The target is a bacterial DUF2442 domain-containing protein.

Target sequence: MDDVDLDVYPTDPVKVEAREGLSIWLEFADGASGRVDLSHLADVPIFSAWHKREFFESVHINDDFAIEWDEMLQLCPDSMYLRVTGKSAEEVFPRSKGAPVDA

Starting nanobody binder, numbered sequentially along the chain: EVQLVESGGGLVQAGESLRLSCAASGSISEMSTVGWYRQPPGKQREGVAAILGYGRTRYAESVKGRFAISKANAKNTVYLQMNSLRPEDTAVYYCKVLRGYIAYWGQGTQVTVSS

In silico complex, binder last:
Amino acid sequence: MDDVDLDVYPTDPVKVEAREGLSIWLEFADGASGRVDLSHLADVPIFSAWHKREFFESVHINDDFAIEWDEMLQLCPDSMYLRVTGKSAEEVFPRSKGAPVDA
Amino acid sequence: EVQLVESGGGLVQAGESLRLSCAASGSISEMSTVGWYRQPPGKQREGVAAILGYGRTRYAESVKGRFAISKANAKNTVYLQMNSLRPEDTAVYYCKVLRGYIAYWGQGTQVTVSS
């Protein structure tokens, strides 16, 4: 066991597996888990590599706990946690009410 | 498309500090992750530090306690404070942001630490 485990947050992904079609299975440190369907992105040209099964199956959690296929195609782990659990960002990641939303 | 420009690199002595800046052409409040990576001479690019979309930070074990990532949303700028620099920190440092499902990278800034 190494000291990196001391920085693991409950919402960190701990496992990702490619599943049938263009979906992935995710498990998080707090025990949440679920399937995420990415097939709606398959026709966008930058995601065309997902049609190669070997590439889609290469999905992994990198040293930054990001969910990635390569250095360009990645998923935000916090966004995936919210999608899997159905919780709101305010419920899981509280932040200041005064922060501006516009550009 | 997001354009990123890193600055603040240079040549320093071991034990000194540098602060890197990364100016983004878009609003960084819309980025789901912002971070710093580095490529040491003759090695693969490796992650250094990141701020996730809801404010959590991460650090590579080799820099934990010495480096600090931060951002200023009003300035669309990400920073990396690098303290207690070592010769093995010598690398080209790259800023990265994730918007949607696509990572965007800067062109890099050289940091050289001499003993």

Every structure and binding outcome here is a computed prediction, not a measurement.

Q: The binder's Ser27 changes to Pro in CDR1, and Gly53 to Glu in CDR2. Ser27 has no steady target contact, while Gly53 grazes target Cys76 and Asp78. Is predicted binding stronger or weaker?

A: Stronger, so both changes enter the baseline, the best design so far. Glu53 packs against target Cys76 and hydrogen-bonds to Ser79, while Pro27 makes no lasting contact. The new bond may help, but neither change is tested alone.

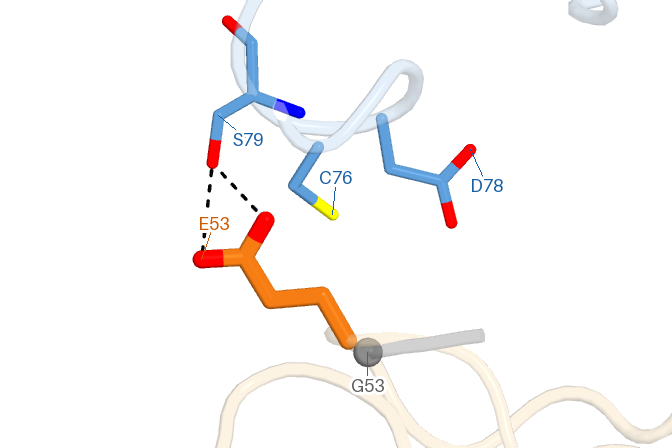
Gly53 to Glu beside target Cys76, Asp78 and Ser79, with the old residue gray, the new orange and the target's residues blue. Each close-up shows one of several predicted models, with close polar atoms joined by dashes; the text follows the consensus of the predictions, so the two can differ.

Q: Binder Ile51, in CDR2, rests against target Ala99. With Ile51 to Tyr, is binding tightened or loosened?

A: Loosened, by the prediction, so Ile51 stays. Tyrosine finds no steady partner on the target, and its larger ring may fit poorly here.

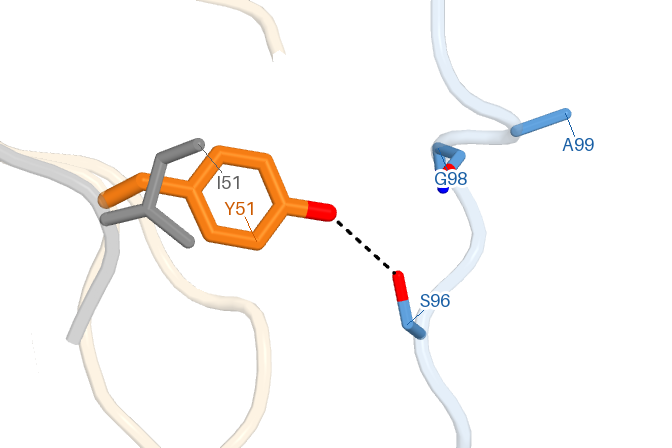
Ile51 to Tyr near target Ser96, Gly98 and Ala99.

Q: Binder Tyr59, in CDR2, hydrogen-bonds through its backbone to target Asp7. True or false: Tyr59 to Leu would boost affinity.

A: False; predicted affinity goes down, and Tyr59 stays. The backbone bonds survive, but binder Ile51 leaves target Ala99, and binder Glu61 comes close to target Asp7. Repulsion between those two acids may contribute.

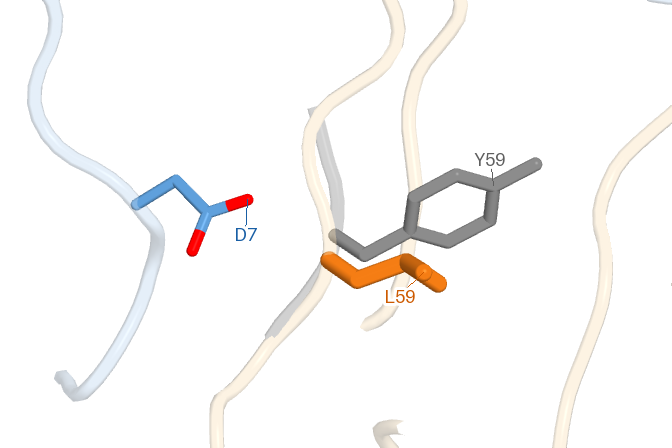
Tyr59 to Leu beside target Asp7.

Q: In CDR2, binder Tyr54 lies against target Asp78, Leu82, Ala89 and Phe93. Binder Arg56 touches target Tyr9 and Phe93, hydrogen-bonds to Thr11 and forms a salt bridge with Asp78. If Tyr54 to Trp and Arg56 to Ile were the only differences from the baseline, would binding remain the same?

A: No, it is predicted to fall sharply, and both are dropped. No reliable bound structure emerges. Isoleucine cannot replace arginine's polar bonds, though the bulkier tryptophan may also matter.

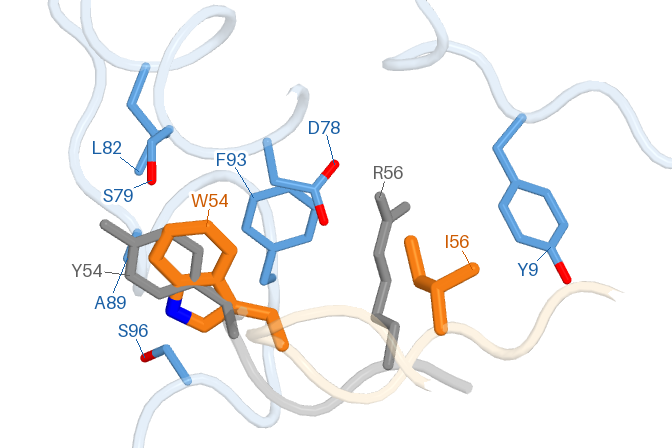
Tyr54 to Trp and Arg56 to Ile among target Tyr9, Asp78, Leu82, Ala89 and Phe93.

Q: Binder Arg58, in CDR2, contacts target Leu6, Tyr9 and Phe65, hydrogen-bonds to the backbones of Asp7 and Asp64, and pairs with Asp12. Does Arg58 to Met make binding stronger or weaker?

A: Stronger, as modelled, and Met58 joins the baseline. The binder shifts, settling Met58 against target Asp64 and Phe65, while its framework Tyr37 and Gly47 reach target Asp63. A flexible nonpolar chain plausibly suits the phenylalanine ring, and the new seating may offset the lost polar bonds.

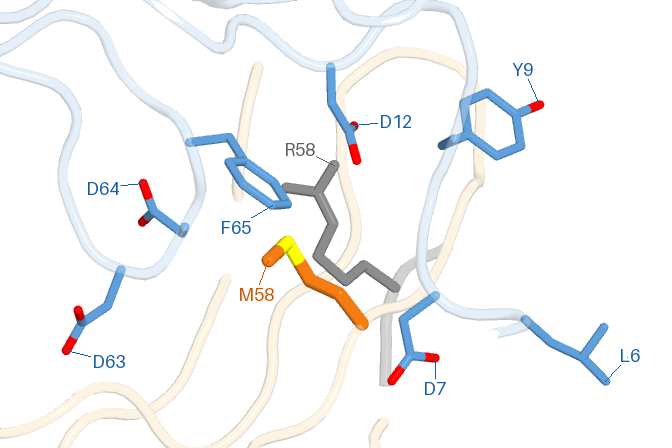
Arg58 to Met near target Tyr9, Asp12, Asp63, Asp64 and Phe65.

Q: Binder Leu52, in CDR2, only brushes target Asp64 and Asp78. Binder Tyr101, in CDR3, nestles against target Leu41, Phe47 and Leu75 and shares a backbone hydrogen bond with Gln74. With Leu52 to Ile and Tyr101 to His, is binding tightened or loosened?

A: Greatly loosened in the prediction, with no dependable placement, so neither is kept. Smaller, more polar histidine may cover that hydrophobic patch poorly, but its effect is not isolated.

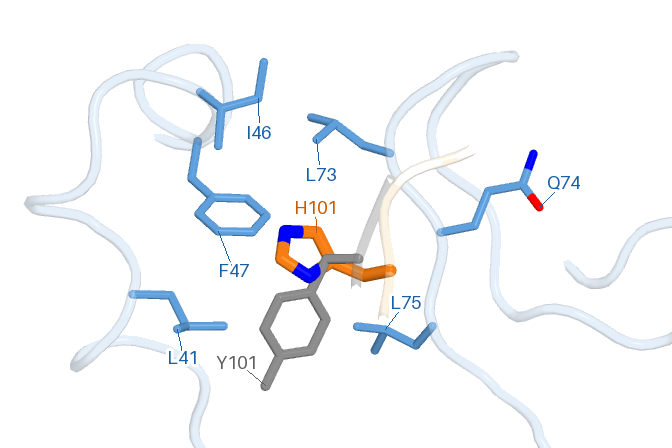
Tyr101 to His, laid onto the baseline pose, near target Leu41, Phe47 and Leu75.

Q: Binder Ile51 now has no steady target contact. True or false: Ile51 to Tyr would boost this baseline's affinity.

A: False; computed affinity drops steeply, and Ile51 stays. Tyrosine again makes no lasting contact, although binder Arg56 gains a salt bridge to target Asp78. The contacts do not explain the loss.

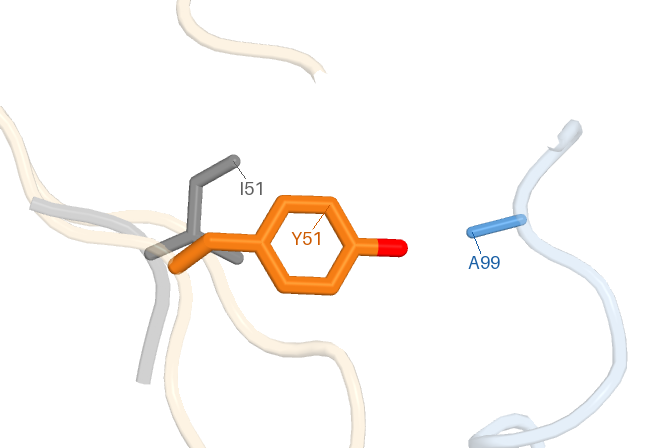
Ile51 to Tyr near target Ala99.

Q: Binder Arg56 now leans on target Tyr9 and forms a salt bridge with Asp12. If Arg56 to Leu were the only change, would binding remain the same?

A: No, predicted binding decreases greatly, and Arg56 stays. The variant cannot be placed with confidence. Leucine probably lacks the reach and positive charge that this acidic surface favors.

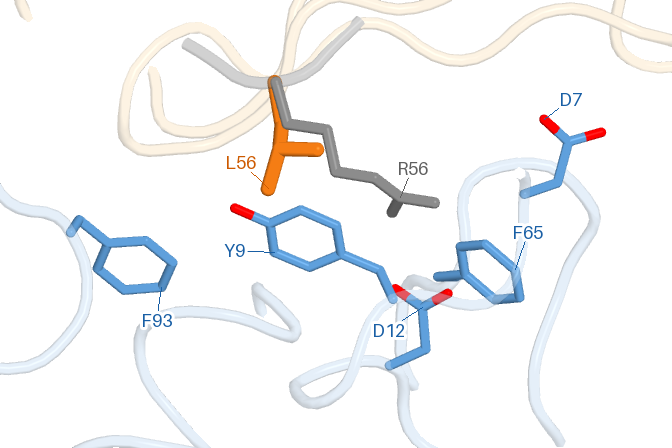
Arg56 to Leu, overlaid on the baseline pose, near target Tyr9 and Asp12.

Q: Binder Leu52 skims target Asp64 and Asp78, and binder Arg56 holds target Tyr9 and Asp12. With Leu52 to Thr and Arg56 to Leu, is binding stronger or weaker?

A: Far weaker, as computed, and the baseline stands. There is no trustworthy complex to inspect. Arg56 to Leu is damaging alone, so this step says little about threonine.

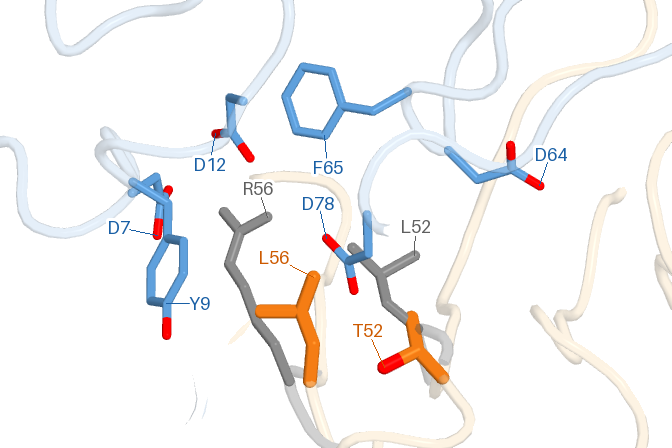
Leu52 to Thr and Arg56 to Leu, set onto the baseline pose, near target Tyr9, Asp12 and Asp78.

Q: Binder Leu98, in CDR3, sits against target Gln74 and Cys76, while binder Arg56 meets target Tyr9 and Asp12. With Arg56 to Ile and Leu98 to Ala, is binding tightened or loosened?

A: Much loosened, by the prediction, and both are discarded. The bound arrangement is uncertain. Losing the charge and trimming leucine's packing surface could each contribute.

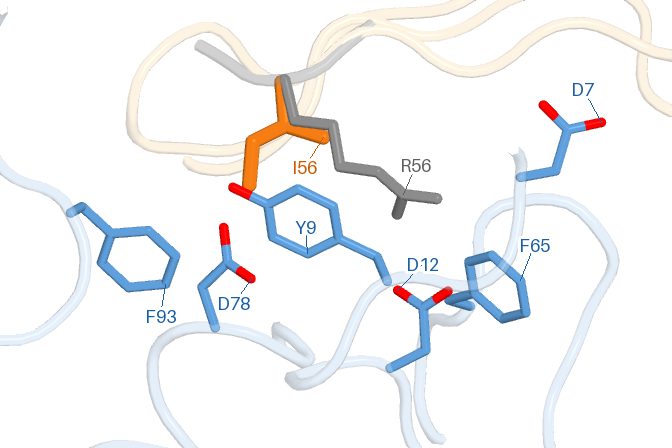
Arg56 to Ile, laid onto the baseline pose, near target Tyr9, Asp12 and Asp78.

Q: Binder Ala103, in CDR3, touches target Met72 and Gln74, bonding backbone to backbone with Met72. Binder Arg56 still engages target Tyr9 and Asp12. True or false: Arg56 to Phe with Ala103 to Trp would boost affinity.

A: False; expected affinity plunges, no convincing complex forms, and neither is kept. Phenylalanine cannot make a salt bridge, and tryptophan may crowd the backbone pairing.

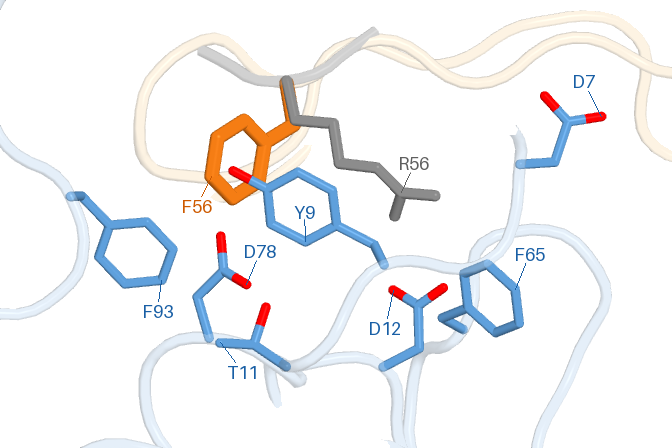
Arg56 to Phe, overlaid on the baseline pose, near target Tyr9, Asp12 and Phe93.

Q: Binder Glu53 contacts target Cys76 and hydrogen-bonds to Ser79, while binder Arg56 contacts target Tyr9 and Asp12. If Glu53 to Arg and Arg56 to Phe were the only differences, would binding remain the same?

A: No, modelled binding falls a long way, and the baseline is retained. The binder's position is unresolved. An arginine nearby in the loop apparently cannot stand in for Arg56, and reversing the charge at 53 may carry its own cost.

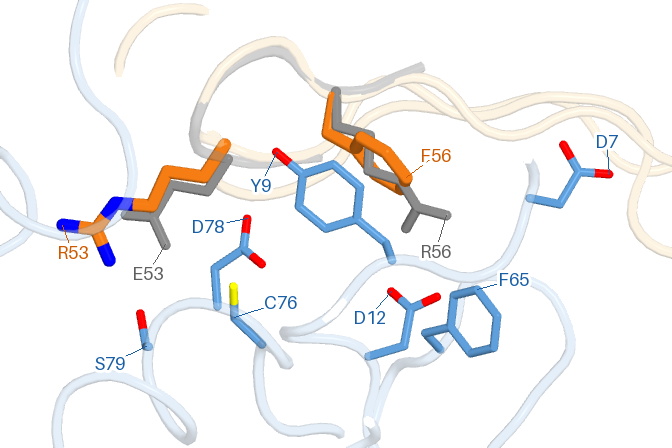
Glu53 to Arg and Arg56 to Phe, set onto the baseline pose, near target Tyr9, Asp12, Cys76 and Ser79.

Q: Binder Leu52 lightly touches target Asp64 and Asp78, and binder Arg56 meets target Tyr9 and Asp12. Do Leu52 to Asn and Arg56 to Lys make binding stronger or weaker?

A: Far weaker in the prediction, so both are dropped. Yet Asn52 hydrogen-bonds to target Asp78, and Lys56 touches target Tyr9 and pairs with Asp12 and Asp78. The binder shifts and loses its framework contacts with target Asp63, which may outweigh the new bonds.

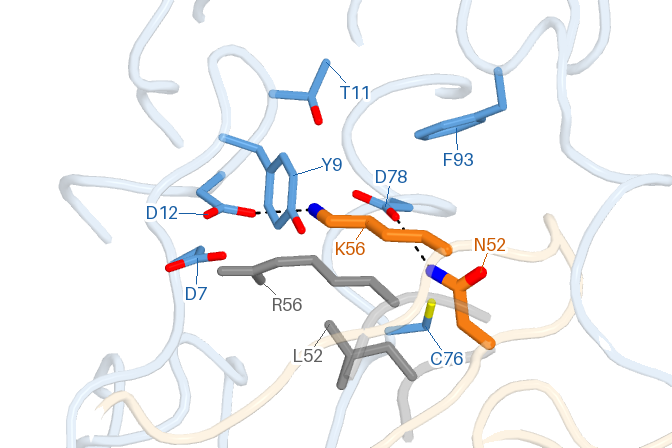
Leu52 to Asn and Arg56 to Lys near target Tyr9, Asp12 and Asp78.

Q: Binder Thr33, in CDR1, scarcely reaches target Asp64, and binder Leu52 grazes target Asp64 and Asp78. With Thr33 to Leu and Leu52 to Thr, is binding tightened or loosened?

A: Tightened, by the prediction, and both are carried forward. Leu33 packs against target Asp64 and Pro77. Thr52 fits against target Cys76 and hydrogen-bonds to Asp78, which also regains its salt bridge with binder Arg56. Leucine may fill spare room while threonine's hydroxyl suits the acid, though their shares cannot be separated.

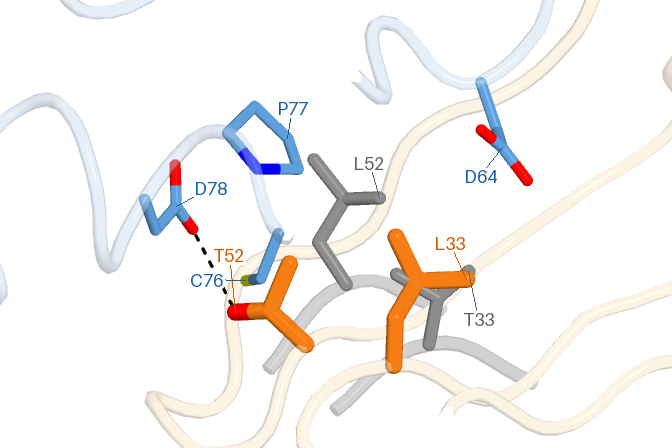
Thr33 to Leu and Leu52 to Thr beside target Asp64, Cys76, Pro77 and Asp78.

Q: Binder Tyr54 covers target Asp78, Leu82, Ala89 and Phe93. Binder Lys96, in CDR3, forms a salt bridge with target Asp64 and a hydrogen bond with Gln74. True or false: Tyr54 to Trp with Lys96 to Thr would boost affinity.

A: False; computed affinity falls greatly, and neither is kept. The binder shifts, and Trp54 keeps tyrosine's partners and adds target Ser79, while Thr96 has no steady contact. Losing lysine's bonds is a plausible cause, but tryptophan is never tested alone.

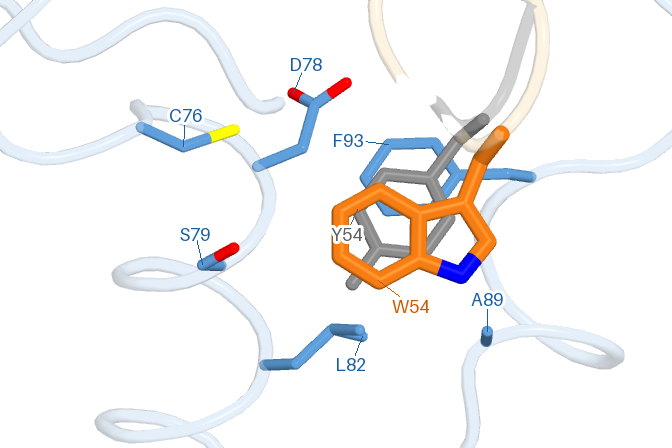
Tyr54 to Trp among target Asp78, Ser79, Leu82, Ala89 and Phe93.

Q: Binder Tyr54 covers the same patch, and binder Ala103 sits against target Met72 and Gln74, with a backbone bond to Met72. If Tyr54 to Pro and Ala103 to Gln were the only differences, would binding remain the same?

A: No, it is expected to decrease sharply, and both are rejected. No credible pose is found. Proline removes the aromatic surface and may distort CDR2, while glutamine may be too long for alanine's place.

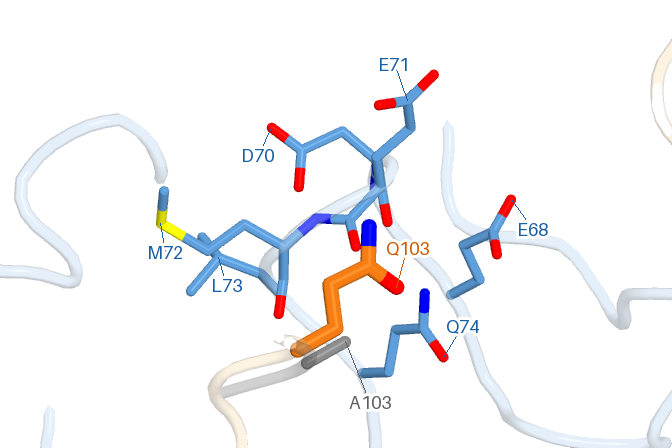
Ala103 to Gln, laid onto the baseline pose, near target Glu71, Met72 and Gln74.

The best design overall carries Ser27 to Pro, Thr33 to Leu, Leu52 to Thr, Gly53 to Glu and Arg58 to Met. It is predicted to bind far better than the start, with a confidently modelled interface.

Final sequence: EVQLVESGGGLVQAGESLRLSCAASGPISEMSLVGWYRQPPGKQREGVAAITEYGRTMYAESVKGRFAISKANAKNTVYLQMNSLRPEDTAVYYCKVLRGYIAYWGQGTQVTVSS

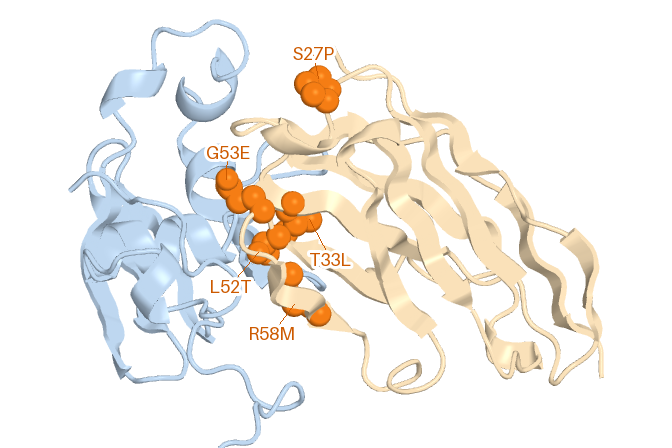
The final complex, with the target pale blue, the binder pale orange and the changed side chains as orange spheres.

The predictions favor a binder that meets this target's acids with well-placed positive charges: Arg56 at target Asp12 and Asp78, and Lys96 at target Asp64. Binder Arg45 and Lys64 add untested salt bridges. Charge is not favored everywhere, since methionine outperforms arginine at binder position 58, beside target Phe65.

They also favor keeping the binder's aromatic Tyr54 and Tyr101 on their hydrophobic patches, Leu98 against target Gln74 to Cys76, and a small Ala103 where the backbones pair. Nonpolar Leu33 together with small, polar Thr52 suits the target's stretch from Cys76 to Asp78.

In the binder, the predictions argue against replacing Arg56, putting tyrosine at 51 or putting leucine at 59. Changes at 54, 96, 98, 101 and 103 also look unfavorable, though that evidence comes only from paired changes.